Fitting a minibinder to an AMP-binding protein

A surface that mixes oily side chains with charged ones poses a chemical problem: a binder has to cover the former without stranding the latter away from water. This site on an AMP-binding protein from Gammaproteobacteria spreads both kinds across helices, loops and a strand.

The target, possibly one domain of the protein: MKRFPPGFPLTDAIRSAGSISVYEQFREQAGCRGDKIALEWTGGSRSYRDLLHRIDRLAGVLRARGIGYGDRIALLSENRFESIELILAAARIGAIVACQNWRLTTAEQQHCVDQVAPALLVHSPAQQTATDALGRASIPRLVFGQA

The 94-residue starting binder: SEEEEEVAEALREERRELIEEILESQGFEPNAPTAGVRLVVDEEDGDVRIVVPPDDEVDEDDDDPDALVRAVLAWLAILAVISAAKRAWREYVS

A model of the two together, with the target as the first chain:
Amino acid sequence: MKRFPPGFPLTDAIRSAGSISVYEQFREQAGCRGDKIALEWTGGSRSYRDLLHRIDRLAGVLRARGIGYGDRIALLSENRFESIELILAAARIGAIVACQNWRLTTAEQQHCVDQVAPALLVHSPAQQTATDALGRASIPRLVFGQA
Amino acid sequence: SEEEEEVAEALREERRELIEEILESQGFEPNAPTAGVRLVVDEEDGDVRIVVPPDDEVDEDDDDPDALVRAVLAWLAILAVISAAKRAWREYVS
Repeated sequence: MKRFPPGFPLTDAIRSAGSISVYEQFREQAGCRGDKIALEWTGGSRSYRDLLHRIDRLAGVLRARGIGYGDRIALLSENRFESIELILAAARIGAIVACQNWRLTTAEQQHCVDQVAPALLVHSPAQQTATDALGRASIPRLVFGQA
Repeated sequence: SEEEEEVAEALREERRELIEEILESQGFEPNAPTAGVRLVVDEEDGDVRIVVPPDDEVDEDDDDPDALVRAVLAWLAILAVISAAKRAWREYVS
């Protein structure tokens, strides 16, 4: 019966995984995990399969709104499961999620959003008032949790 | 067998060490809440899930806008380590 020699190649596998995009890394892992739970929050969970389907649909929504490679998506939200879905969906289409600090004053938030120059602003329902106070009404918006 | 069990334990130990290195490189502790999320690693199954706890309190760690992205990156790296360990085991027994 054979034994692994010391120093077998887990390190090499990690180097190979680091050479592919975030979305492609996730898709590969989801393909071998299926119904195992990937994402969990107070009100529910998603398996790897379900999360992949959600990410793919969200990427389609982003593309339909004209979001593509190199575009920035500003995110103004406390941590929610949807934020993780957005990061992965943006990665699929080559867009960049720029997380904003929701605890800042309106003036500070405006400055940070202006620096990002986003093509889309995504926010949670809890950040509706803060988002409405920003002076960028022309930037398209999405709200987490709305049908 | 005893030899197979020794190899399996060596794989689990190396996997555990790599996961710890990944978490430390991103500023996290295993299974501890960080940046408002938690990476829960099942050492028996060798799988991992990302957990968003209830949003009933705001704490200073939530002020780091990069922490959520770092948590997602750590999660994916850990998944890669787990997959590599499973592949190495299959190659060993084949």

Every structure here is computed, and each verdict on binding reflects a prediction model's rating of the interface, not a measurement. Each design makes swaps in the running best, initially the starting binder, and is compared with it.

What does p.Leu11Arg + p.Val52Ala do? Predicted binding stays about the same. In the binder's first helix, arginine gives up leucine's contact with target Phe4. On its second strand, alanine keeps the backbone hydrogen bond to target Glu40 and contact with Phe81, trading Arg80 for Trp41 as the binder shifts.

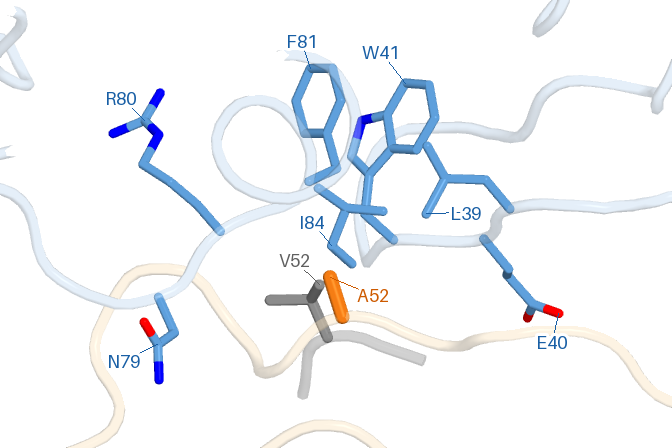
The p.Val52Ala swap near target Glu40, Trp41, Arg80 and Phe81, with the old side chain gray, the new one orange and target residues blue. Dashes in these pictures mark polar contacts in a single prediction; the text counts only contacts that most of the models share.

How does p.Ile82Leu fare in the second helix? It is level by the score. Both isomers only graze target Arg33, so their different branching probably matters little.

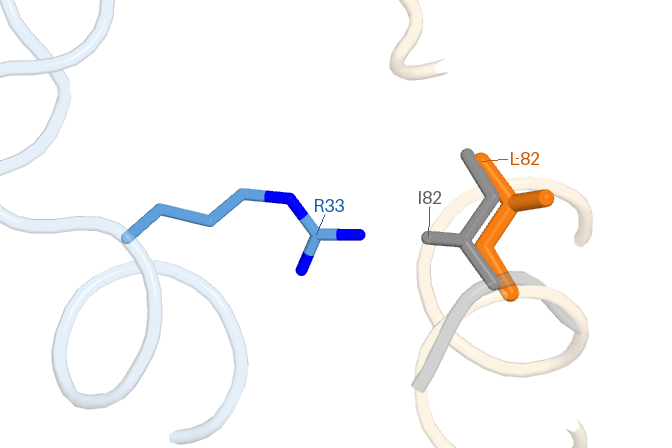
The p.Ile82Leu swap beside target Arg33.

What about p.Arg15His in the first helix? This design is about as likely to bind, by the model. Arginine has no lasting partner on the target, and histidine merely brushes target Phe4.

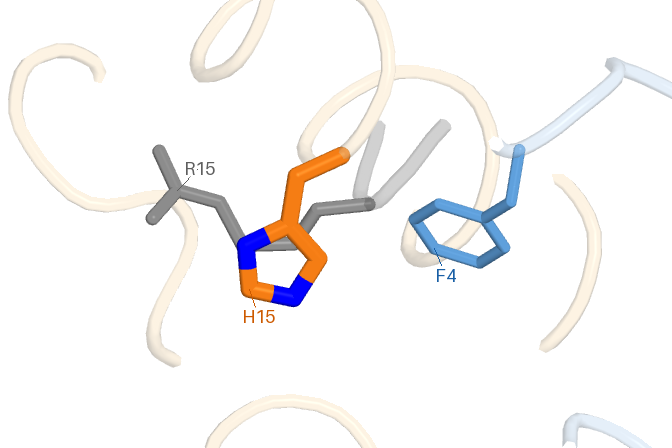
The p.Arg15His swap near target Phe4, with the old binder overlaid on the new pose.

What comes of p.Arg49Tyr + p.Val58Met? Predicted affinity hardly moves. On the strand, tyrosine still lies against target Ile37 and Ala38 but replaces the salt bridge to Glu40 with packing. The loop methionine meets target Asn79, while binder Asp63 loses its bridge to target Arg103. Gains and losses may cancel.

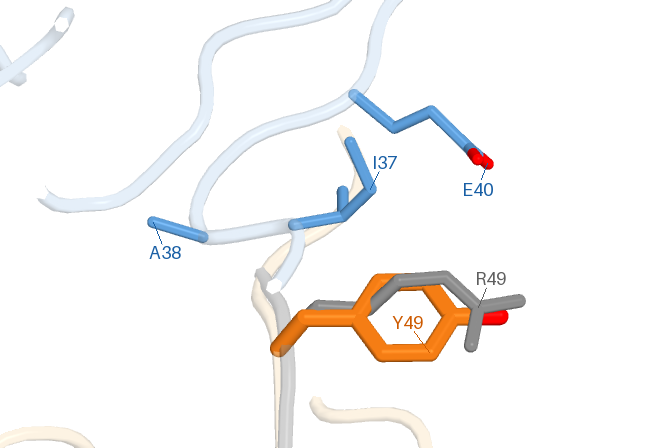
The p.Arg49Tyr swap with target Ile37, Ala38 and Glu40.

How does the first helix take p.Leu18Tyr? The score is essentially unchanged. Leucine's nonpolar contacts with target Leu10 and Ile14 give way to a hydrogen bond with Thr11, apparently an even exchange.

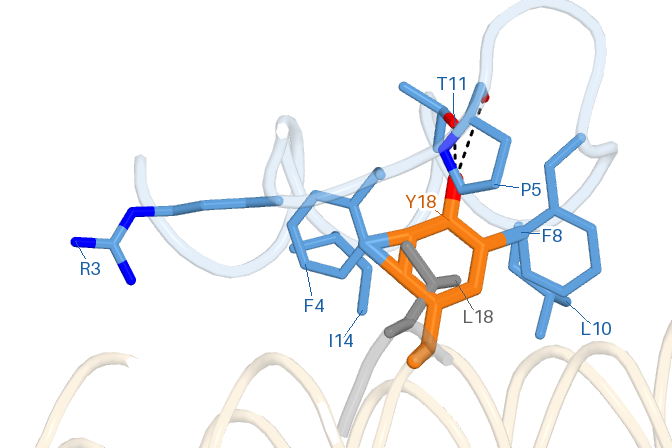
The p.Leu18Tyr swap among target Leu10, Thr11 and Ile14.

What happens with p.Val48Ala + p.Asp63Val? The design is predicted to bind more tightly and becomes the running best. Strand position 48 keeps its hydrogen bond to target Tyr48, which uses the binder's backbone. In the loop, valine rests against target Arg103 without aspartate's salt bridge. These contacts do not explain the gain, and neither swap can be credited alone.

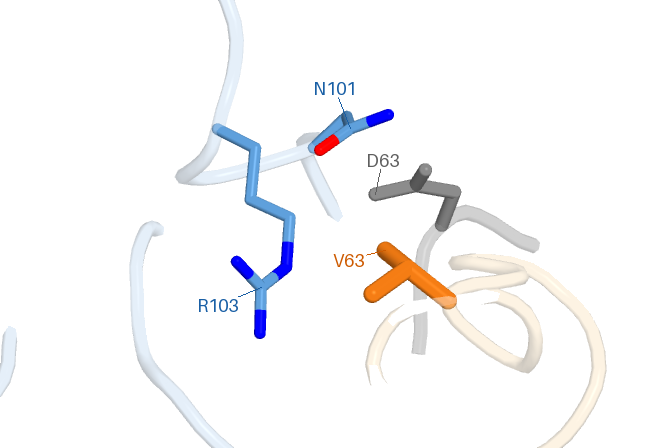
The p.Asp63Val swap beside target Asn101 and Arg103.

Does p.Ser83Asn change anything? The two designs are comparable by the score. Either small polar side chain hydrogen-bonds from the second helix to target Gln29 and Arg33, although with asparagine the helix loses some packing against target Ile84 and Ile87.

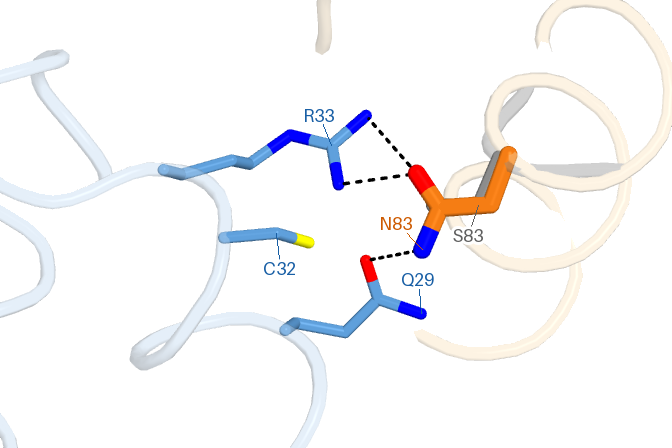
The p.Ser83Asn swap with target Gln29 and Arg33.

What does reversing a charge with p.Glu6Arg do? Modelled binding holds steady. Neither side chain keeps a target contact from this spot early in the first helix, which probably explains the indifference.

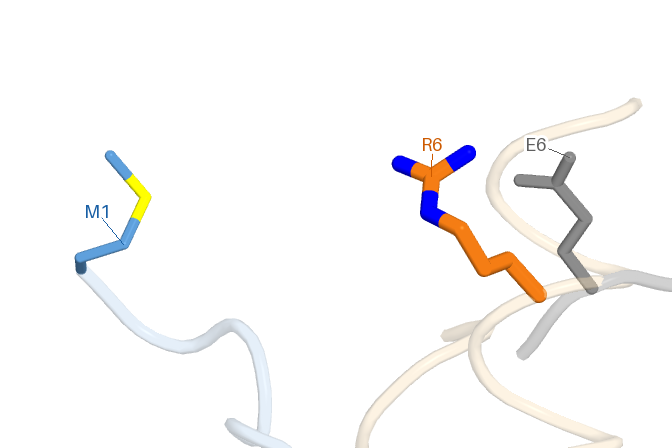
The p.Glu6Arg swap and target Met1.

Where does p.Val52Leu lead? This design is more likely to bind, by the model, and is carried forward as the running best. The backbone bond to target Glu40 remains. Where valine leans on target Arg80, the longer leucine also reaches Trp41, Phe81 and Ile84. It seems to fill a largely hydrophobic pocket more completely than either valine or the earlier alanine.

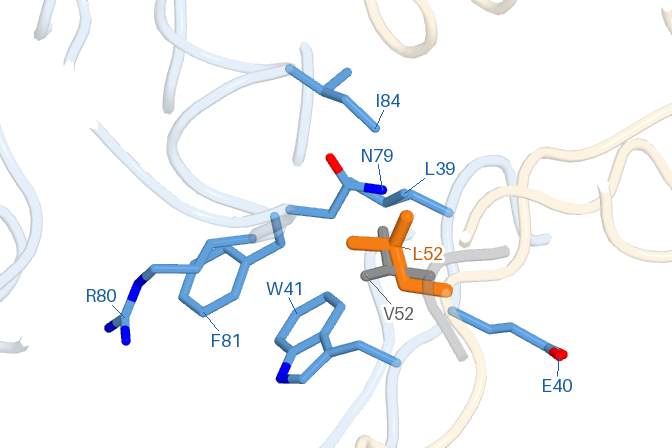
The p.Val52Leu swap among target Trp41, Arg80, Phe81 and Ile84.

How does p.Leu11Glu + p.Asp47Glu turn out? It is predicted to bind more weakly. The longer acid at strand position 47 bridges to target Lys36 as well as Arg33, but the binder shifts, and its first helix loses contacts with target Phe4 and Leu10. That lost packing may outweigh the new bridge. Losing Phe4 alone seems insufficient, since the design with arginine at 11 also gives up that contact.

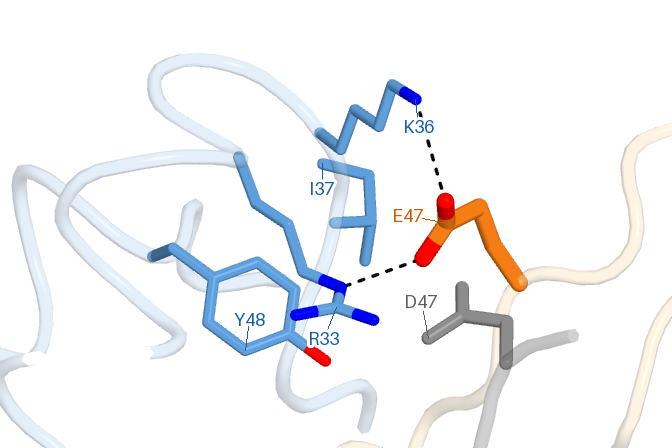
The p.Asp47Glu swap beside target Arg33 and Lys36.

What is the effect of p.Ala80Arg? The score calls it a draw. Arginine reaches from the second helix to hydrogen-bond with target Ser16, touch Ala17 and pair with Glu28. The cost of immobilizing and dehydrating a long, charged side chain may offset these additions.

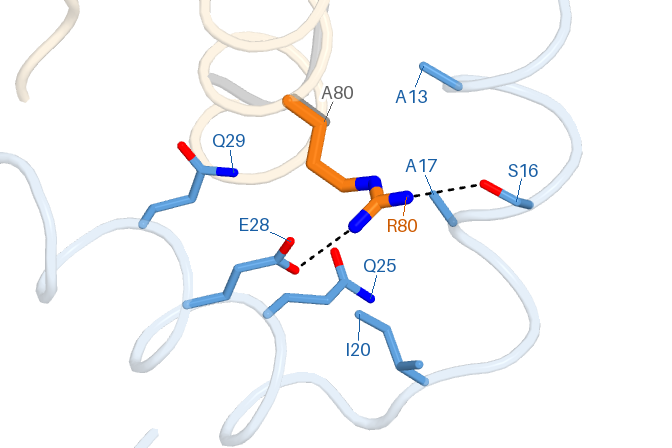
The p.Ala80Arg swap with target Ser16, Ala17 and Glu28.

How does the second helix respond to p.Trp75Val + p.Arg87Ile? Predicted binding is much the same. Tryptophan contacts target Phe26, Ala38 and Tyr48 and hydrogen-bonds to the tyrosine, which valine scarcely reaches. Position 87 loses only a glancing contact with target Ala13. New contacts elsewhere with target Arg33 and Lys36 might compensate for the missing ring.

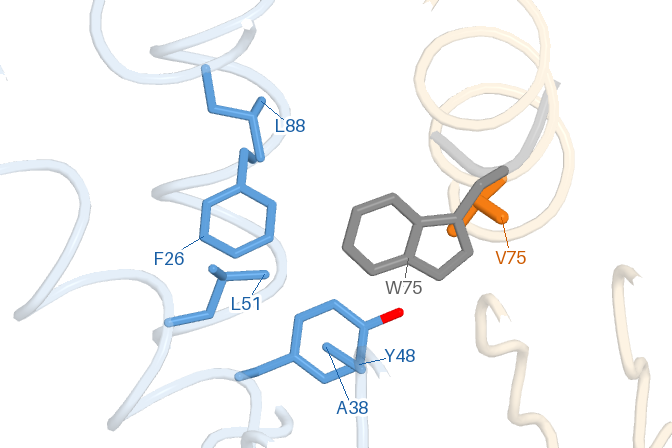
The p.Trp75Val swap near target Phe26, Ala38 and Tyr48.

What about p.Leu79Asn in the same helix? It is no more or less likely to bind, by the model. Leucine sits against target Gln29 and Tyr48, whereas asparagine hydrogen-bonds to both and also engages Arg33. These partly polar neighbors appear to accept either chemistry.

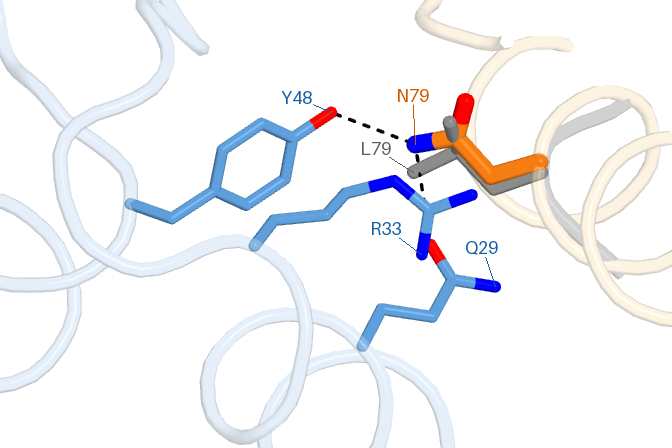
The p.Leu79Asn swap among target Gln29, Arg33 and Tyr48.

Does p.Val51Ile + p.Ser83Asn make a difference? Hardly any, by the score. Isoleucine lies against target Glu40 just as valine does on the strand. Asparagine keeps the hydrogen bond to target Gln29 and adds one to Arg33, perhaps worth little where water competes.

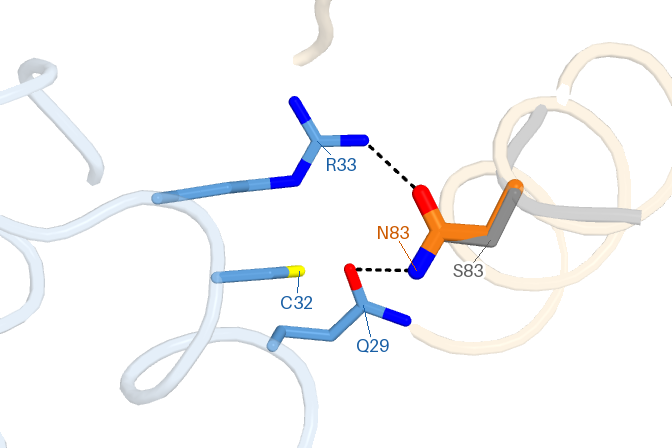
The p.Ser83Asn swap near target Gln29, Cys32 and Arg33.

What follows from p.Leu18Ile? Expected affinity is about the same. Isoleucine fails to hold leucine's contacts with target Leu10 and Ile14, suggesting, as tyrosine does, that this first-helix packing is dispensable on its own.

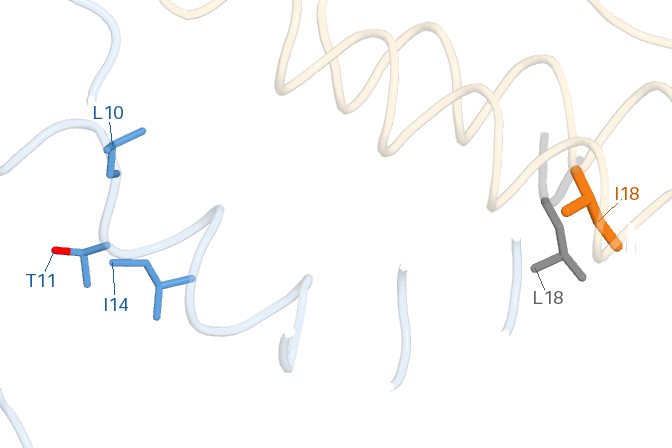
The p.Leu18Ile swap with target Leu10, Thr11 and Ile14.

How does p.Arg49Lys + p.Ile50Arg fare? The design is far less likely to bind, by the model. In the running best, binder Arg49 bridges to target Glu40, while binder Ile50 pairs its backbone with target Ala38 and Glu40 and nestles against Leu39 and Ile84. After the swaps, both positions disengage and the binder moves. A charge in that oily niche plausibly disrupts the strand pairing, though the swaps are not tested separately.

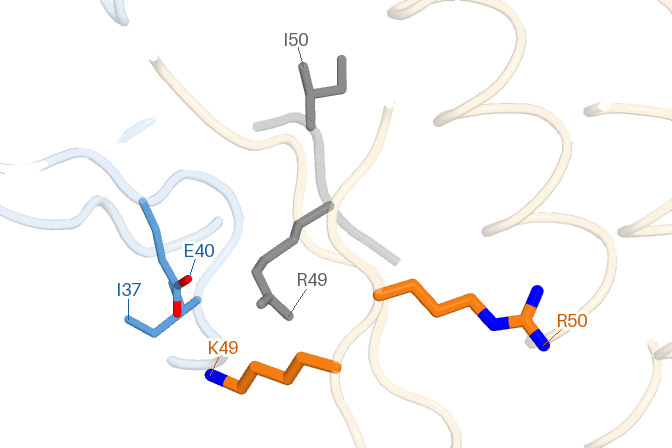
The p.Arg49Lys + p.Ile50Arg swaps near target Ile37 and Glu40, with the old binder overlaid on the new pose.

What does p.Glu60Asp do in the loop? It ties by the score. Glutamate's packing and backbone hydrogen bond with target Arg103 become a salt bridge from the shorter aspartate, seemingly an equivalent hold on the same partner.

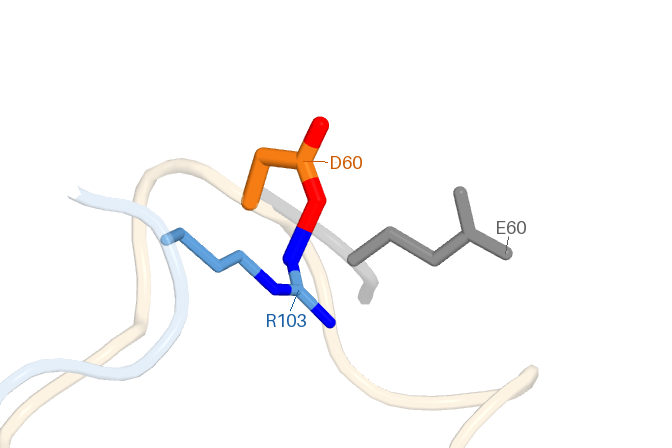
The p.Glu60Asp swap beside target Arg103.

What comes of p.Asp47Arg + p.Leu52Val? This design is predicted to bind much more weakly. Position 47 loses its salt bridge to target Arg33 and brings a positive charge up against Lys36. Valine keeps the backbone pairing but lets go of target Phe81 and Ile84. The drop exceeds leucine's earlier gain, so charge repulsion probably adds to the poorer pocket filling.

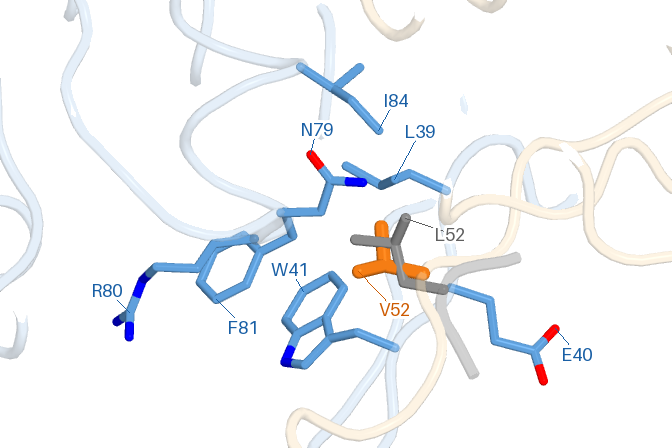
The p.Leu52Val swap among target Trp41, Arg80, Phe81 and Ile84.

The overall best design carries p.Val48Ala + p.Val52Leu + p.Asp63Val. It is superior to the start by the score, and its interface is predicted with confidence.

Its sequence: SEEEEEVAEALREERRELIEEILESQGFEPNAPTAGVRLVVDEEDGDARIVLPPDDEVDEDDVDPDALVRAVLAWLAILAVISAAKRAWREYVS

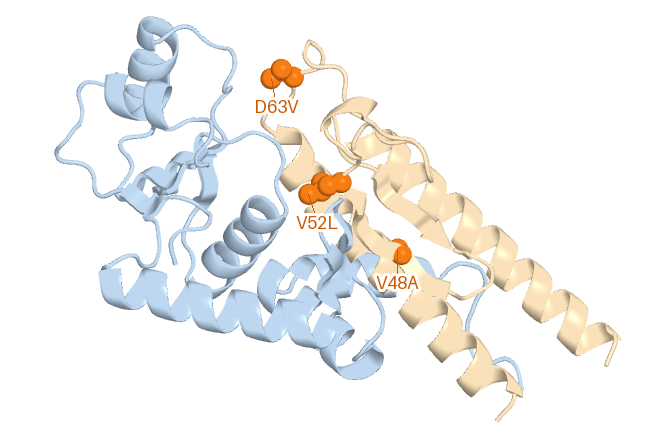
The final complex, with the target pale blue, the binder pale orange and side chains that differ from the start as orange spheres.

The predictions favor a binder whose strand pairs with the target's backbone at Ala38 and Glu40. Along that strand, they favor a hydrophobic side chain such as isoleucine at binder position 50, leucine at 52 to reach target Phe81 and Ile84, and aspartate at 47 facing target Arg33. Only the leucine's benefit is isolated by a single swap. Alanine at 48 and valine at 63 are favored as a pair.

The binder's second helix covers target Val22, Phe26, Ile84 and Ile87 using nonpolar residues at 69, 72 and 76, which remain untested. Its positions 75, 79, 80 and 83 accept the alternatives tried, and extra polar contacts there bring no predicted gain. Judging from paired swaps, the things to avoid are a charge at binder position 50, a positive residue at 47 together with a shorter side chain at 52, and glutamates at both 11 and 47.